A binder for this site on a GNAT family acetyltransferase from Grimontia faced a problem of mixed chemistry. Greasy and aromatic side chains lay among acidic and basic ones, many of them on loops. Covering such a surface means displacing water from the oily parts while giving any buried polar group a new partner.

The target sequence: MEIRHISWQETIDIRHRVLWPDKPPEFCKAEGDDEALHLGAYANEELICVASLFFDGEVVRLRKFAALTAYQGQGVGSSVLNAAFKEMKARGVSMFWCDAREAAMGIYRKFGMKPSGERFYKGDIPYFKMSINFADFP

The starting design, a 66-residue minibinder: SSNMSESERRRSEEEREEEMEMYRQANKIIRYLEKILRNKNLTPEERKYYQKMLKKIFTEFGIYDP

Folding the sequences together gives this model.
Amino acid sequence: MEIRHISWQETIDIRHRVLWPDKPPEFCKAEGDDEALHLGAYANEELICVASLFFDGEVVRLRKFAALTAYQGQGVGSSVLNAAFKEMKARGVSMFWCDAREAAMGIYRKFGMKPSGERFYKGDIPYFKMSINFADFP
Amino acid sequence: SSNMSESERRRSEEEREEEMEMYRQANKIIRYLEKILRNKNLTPEERKYYQKMLKKIFTEFGIYDP
Repeated sequence: MEIRHISWQETIDIRHRVLWPDKPPEFCKAEGDDEALHLGAYANEELICVASLFFDGEVVRLRKFAALTAYQGQGVGSSVLNAAFKEMKARGVSMFWCDAREAAMGIYRKFGMKPSGERFYKGDIPYFKMSINFADFP
Repeated sequence: SSNMSESERRRSEEEREEEMEMYRQANKIIRYLEKILRNKNLTPEERKYYQKMLKKIFTEFGIYDP
């Protein structure tokens, strides 16, 4: 498995297939995609996992994190998140955060991210803001 | 570059469409469970049960952050 920088256009297939199969591909573009850093994991030259990193100064937000189900059990999501952490640390990012669905917090906790603030909702879906301060983790 | 025949290309498109339908079904189940979890009258045991089902679906289908 190889993790590469990709364009936001290259992320659209997986964003569409996995996250928003009932919407047209155009719906899957995120605000700020042109300025963001996009990671793609490849297996046998096939893109199998995507994640996008949006910068605000020394703070980075993870969005649009999804993997093809055919690669379940191979640690693909963890590999992409690990690569994201390493690169963000190397770039001098001080804080890494995301809005995590409460039911999906496990992968973020595994990497030392912690919930902050109160539970909030996007529609009917419960979320927590999860973050990690890289100054506390050399 | 690809040298696939039209028959191989059509079969590949059918497999992709079947995969898309699988994700559509998974997302429908997710929306259903999330509607259940909005019910303030759920017991703590019921809430934990449905959250566990959602966690399994998210992990199994690689749905981490829409």

Nothing was measured in a lab: structures and outcomes alike came from computational prediction. Each mutant was made from the best design so far, called the reference, and compared with it. The first reference was the starting design, which could not be placed on the target with confidence.

The first mutant, E34Q, replaced an acid in the binder's first helix with a neutral amide. E34 had no reliable contacts to describe. The mutant was expected to be a weaker binder. Its placement was also uncertain, so no contact explained the decline.

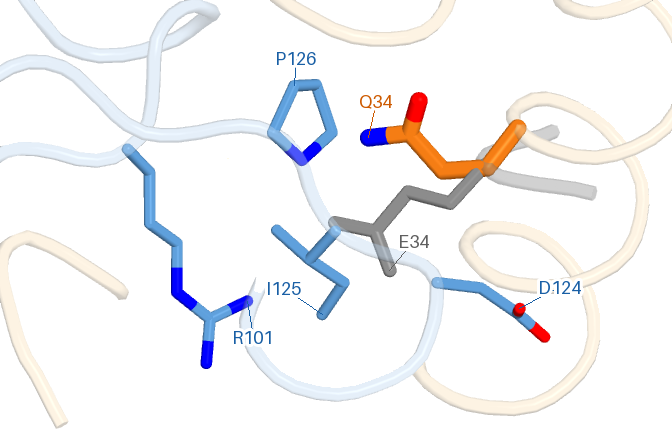
E34Q near target R101, D124, I125 and P126, with the old side chain in gray, the new one in orange and target residues in blue. Dashes in these pictures mark polar contacts in a single prediction; some don't hold up in repeat predictions, and the text doesn't count them.

D65E+P66Q lengthened an acid and replaced a proline in the binder's tail, where neither had a known partner. Expected binding stayed about the same. These two polar replacements left the design without a settled position, and were not kept.

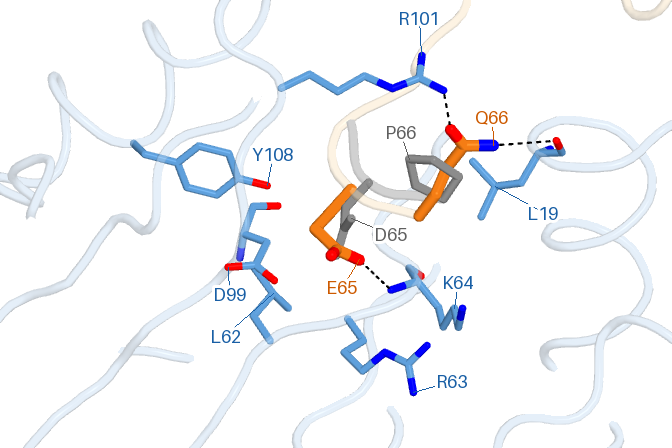
D65E+P66Q beside target L19, R63, K64, D99 and R101.

Q51F+P66F put phenylalanines in the second helix and at the tip of the tail, again replacing residues with no established contacts. This mutant was expected to be a stronger binder and became the reference. It now had a defined position: F51 lay against target E102 and A103, while F66 met target L19, W20 and R101 and hydrogen-bonded through its backbone to target K64. The rings probably helped by burying nonpolar surface, though neither could be credited alone.

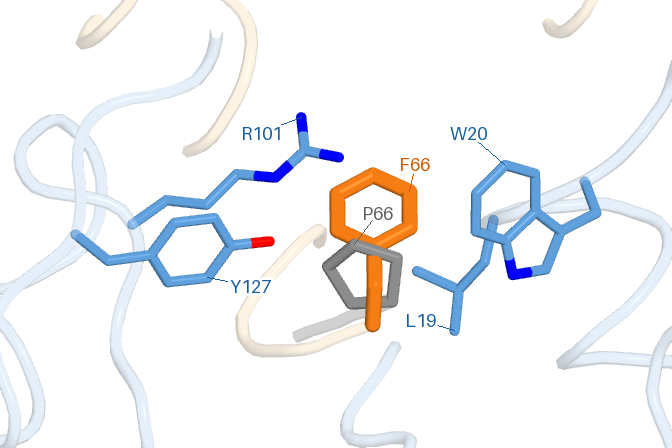
P66F with target L19, W20, R101 and Y127.

S12K added a positive charge to the first helix, where the serine had no consistent contact with the target. The result was expected to be a far stronger binder, and K12 was carried forward with both phenylalanines. The lysine found no steady partner either. Elsewhere, the backbone of binder T59 gained a hydrogen bond to target Q72, while binder R16 and Y64 lost their packing against target R17 and A66, respectively. These shifts did not explain so large a gain.

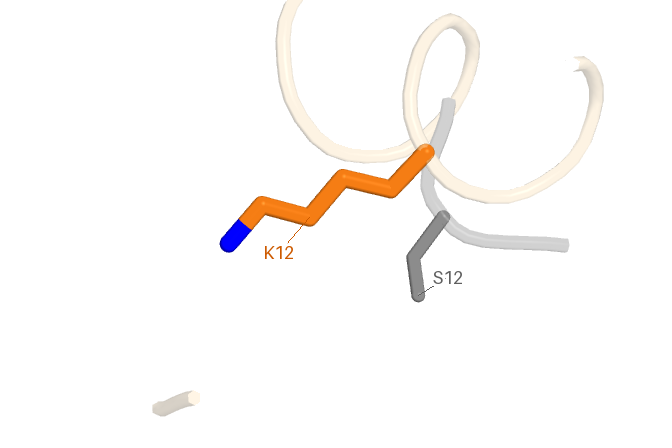
S12K, with no target residue close enough to be drawn.

Y23H+F58L changed an aromatic residue in each helix. Y23 had rested against target R17, V18, P21 and T69, with a hydrogen bond to the T69 backbone, and F58 had covered target R101, A103 and A104. A far weaker binder was expected. H23 kept the first three neighbors and hydrogen-bonded to T69 but no longer packed against it, and L58 reached only A103. Binder M22 also lost target T69. Smaller side chains probably left the site less well covered, despite a new salt bridge between binder R24 and target D22.

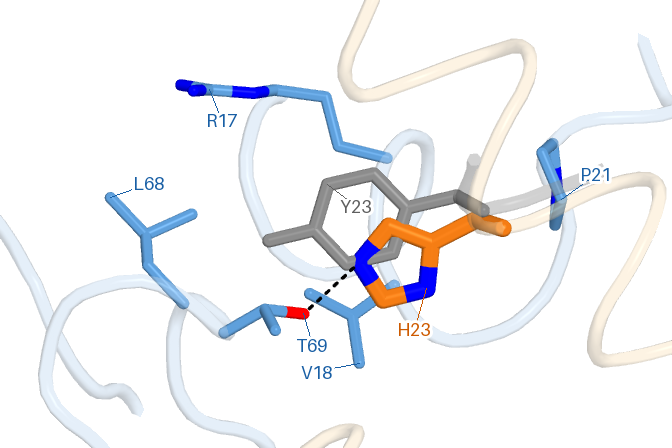
Y23H among target R17, V18, P21, L68 and T69.

G62E gave a side chain to the glycine just past the second helix, whose backbone had hydrogen-bonded to that of target A67. This mutant was expected to be a much weaker binder. It could no longer be placed reliably. Glycine fits tight spaces and adopts backbone angles that other residues resist, and the tail may have needed either property.

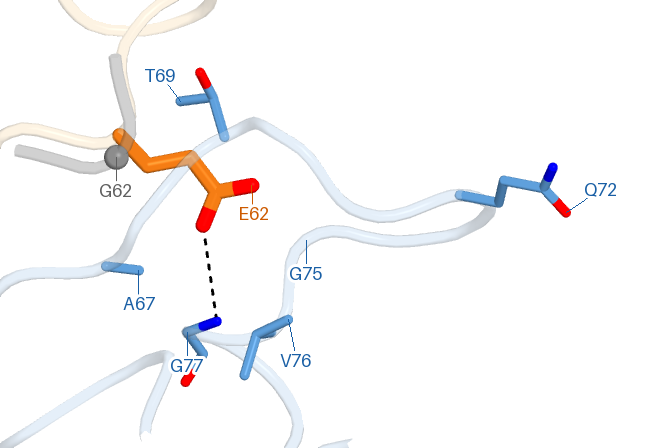
G62E near target A67, T69, Q72 and G77.

I63V+F66I trimmed two hydrophobic tail residues. Both had touched target L19, and F66 also lay against target W20 and R101. The pair was expected to make a far weaker binder. No dependable arrangement remained, suggesting that hydrophobic character was not enough without the right size and shape, though the two changes were not separated.

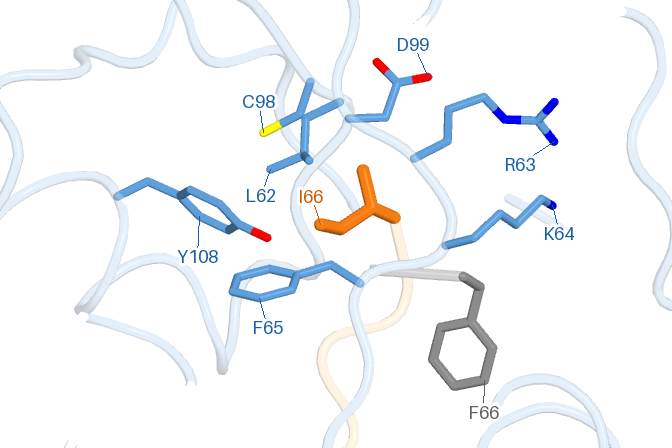
F66I with target R63, K64, F65, D99 and Y108.

E60D+Y64G shortened an acid in the second helix and removed a ring from the tail. The E60 backbone had bonded to target T69. Y64 had nestled against target F65, G77 and I107, hydrogen-bonded to target Q72, and used its backbone to bond with target F65 and Y108. Expected binding was far weaker, and the complex became uncertain. Losing so well-connected a tyrosine seemed the likelier cause, since glycine both empties the space and loosens the chain, but this mutant did not isolate it.

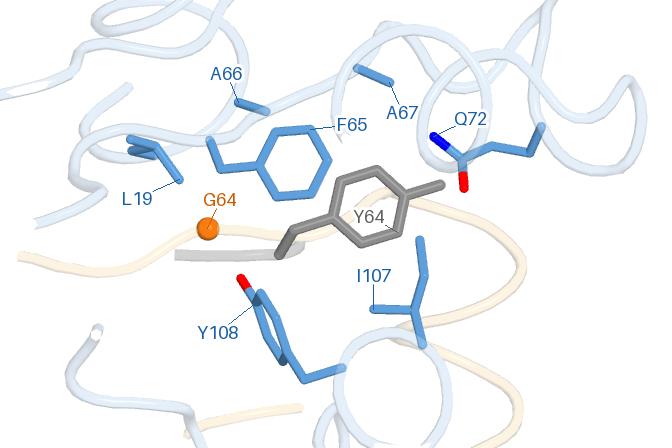
Y64G with target F65, A66, Q72, I107 and Y108.

Y23R exchanged the tyrosine lying across target R17, V18, P21 and T69 for a flexible, positive side chain. It was expected to be a much weaker binder. R23 still touched R17 and P21 and bonded to the backbone of target L68, but gave up V18 and T69. Binder Y64 also lost its bond to target Q72. The patch seemed to prefer a broad ring, and a positive charge near R17 may have added a penalty.

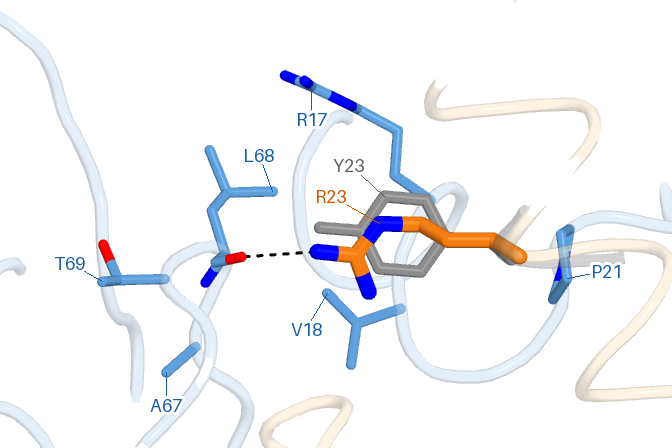
Y23R beside target R17, V18, P21, L68 and T69.

R38Q removed a charge from the first helix. R38 had touched target Y121 and D124, forming a salt bridge with D124 and a hydrogen bond to the backbone of target G123. The mutant was expected to bind about as well as the reference, which stayed in place. Q38 kept only the packing against D124, so the arginine's polar contacts apparently added little, perhaps because water competed for them.

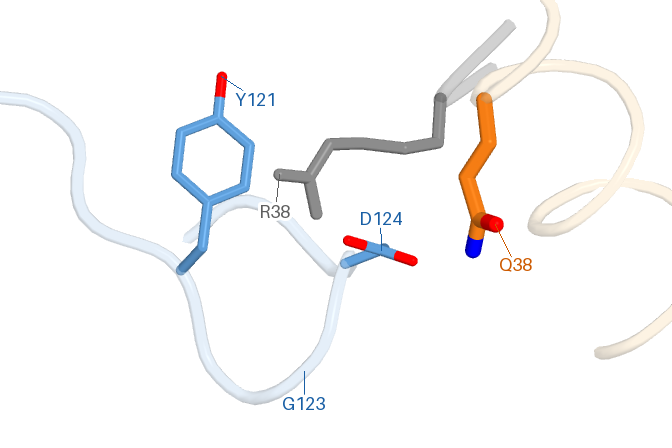
R38Q next to target Y121, G123 and D124.

D65N+F66P altered the end of the tail. D65 had lain against target R63 and F65 and bonded to the backbones of target K64 and F65, while F66 touched target L19, W20 and R101. A weaker binder was expected. N65 made hydrogen bonds to the target backbone at K64, F65 and D99, and P66 retained W20 and R101. However, target L19 lost both the ring and binder I63, and the salt bridge from binder E34 to target R101 disappeared. Those losses plausibly outweighed the new contacts.

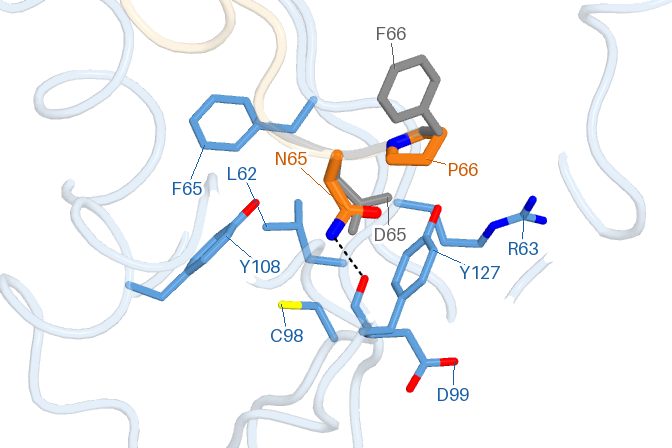
D65N+F66P with target R63, F65, D99, Y108 and Y127.

R38L+E60N replaced the arginine paired with target D124 and the glutamate whose backbone bonded to target T69. This combination was expected to be a weaker binder. L38 still touched D124, while N60 only grazed target T69 and Q72, and binder T59 lost its bond to Q72. Since the salt bridge had been dispensable in R38Q, the disturbance around binder position 60 was a reasonable suspect, although leucine could have carried its own cost.

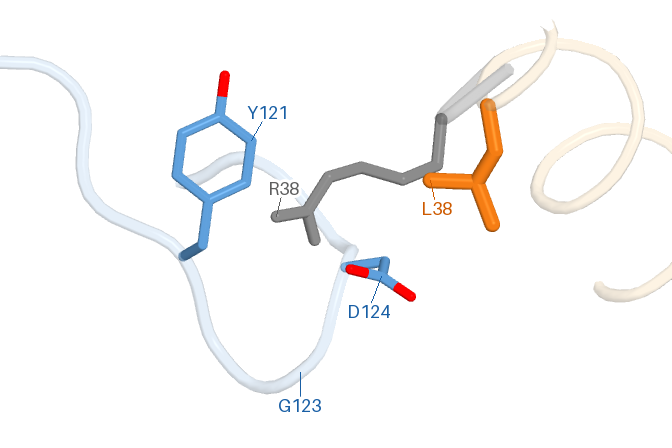
R38L next to target Y121, G123 and D124.

R38Q+F58Q put glutamines in place of that same arginine and the ring covering target R101, A103 and A104. Together they were expected to give a far weaker binder. The design had no trustworthy placement. R38Q alone had made little difference, which pointed to F58Q: a flexible amide was probably a poor substitute for a flat ring against these alanines.

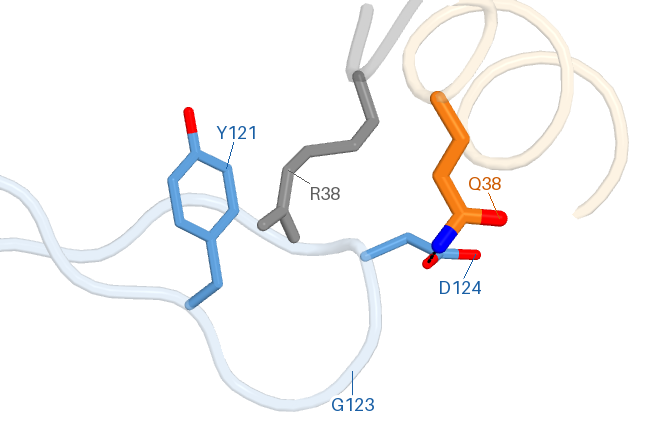
R38Q with target Y121, G123 and D124 nearby.

M20E+D65W put an acid in place of a first-helix methionine that touched target R17 and P21, and a bulky ring in place of the aspartate bonded to target K64 and F65. The expectation was a much weaker binder. With no reliable structure of the complex, the cause stayed open. Tryptophan may have crowded the tail, or glutamate may have served poorly against the nonpolar P21.

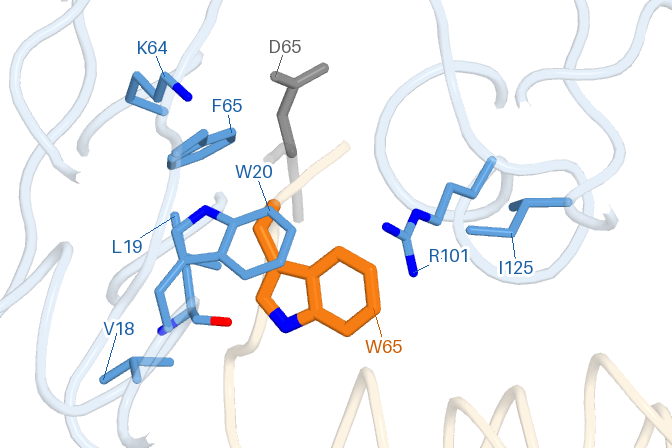
D65W, laid onto the earlier design's pose, near target L19, W20, K64, F65 and R101.

N27H+F58H placed a histidine in each helix. N27 had touched only target P21, while F58 spanned target R101, A103 and A104. This mutant was expected to be a stronger binder and became the reference. H27 lay against target L19 and P21 and hydrogen-bonded to the backbone of target V18 and L19, whereas H58 kept only A104. Binder I63 lost its contact with L19. The richer contacts at position 27 may have driven the gain while position 58 at least kept a flat ring, but neither change was tested alone.

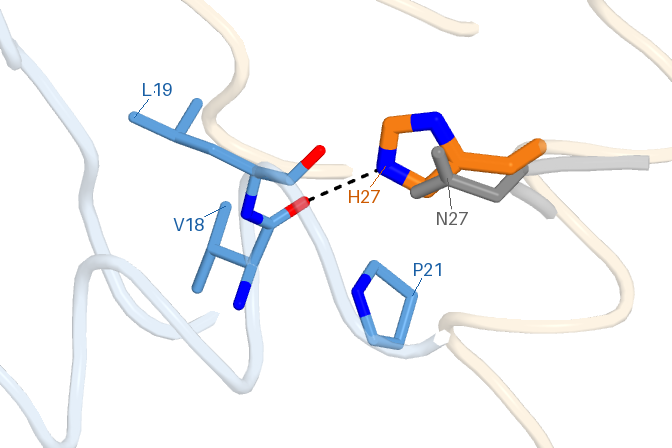
N27H beside target V18, L19 and P21.

E60D+F61Y made conservative changes to two second-helix residues that met target T69, E60 through a backbone hydrogen bond and F61 through packing. Expected binding was essentially unchanged, and the reference stood. D60 preserved the bond, which does not directly involve the side chain. Y61 only brushed target V18, A67 and T69, suggesting that close packing there was not critical.

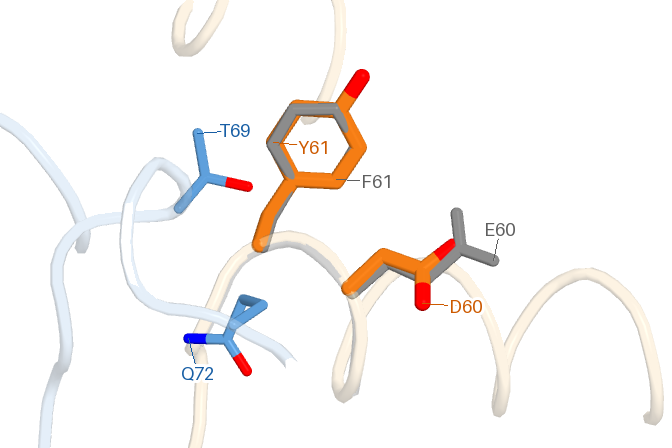
E60D+F61Y near target T69 and Q72.

The best design overall was therefore S12K+N27H+Q51F+F58H+P66F. It had a confidently predicted interface and was expected to be a far stronger binder than the starting design.

Its sequence: SSNMSESERRRKEEEREEEMEMYRQAHKIIRYLEKILRNKNLTPEERKYYFKMLKKIHTEFGIYDF

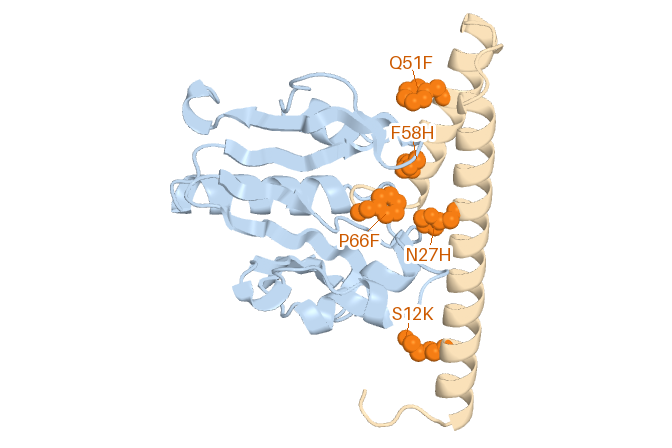
The whole final complex, with the target in pale blue, the binder in pale orange and side chains that differ from the start as orange spheres.

For this target, the predictions favored a binder whose tail paired with the target backbone at F65 and A67. That tail had glycine at 62, a tyrosine at 64 against target F65 and I107, a small polar aspartate at 65, and a phenylalanine at 66 against target L19, W20 and R101. On the first helix, they favored tyrosine at 23 and a hydrogen-bonding histidine at 27 over the target stretch from R17 to P21. On the second, they favored rings at 51 and 58 against target E102 to A104. Several of these preferences rested on paired changes, and lysine at binder position 12 helped for no visible reason.

The predictions were tolerant of glutamine at binder position 38 and of conservative changes at 60 and 61. They argued against glutamate at 62, arginine at 23, and combinations that shrank Y23, added bulk at 65 or removed the aromatic ring at 58, 64 or 66.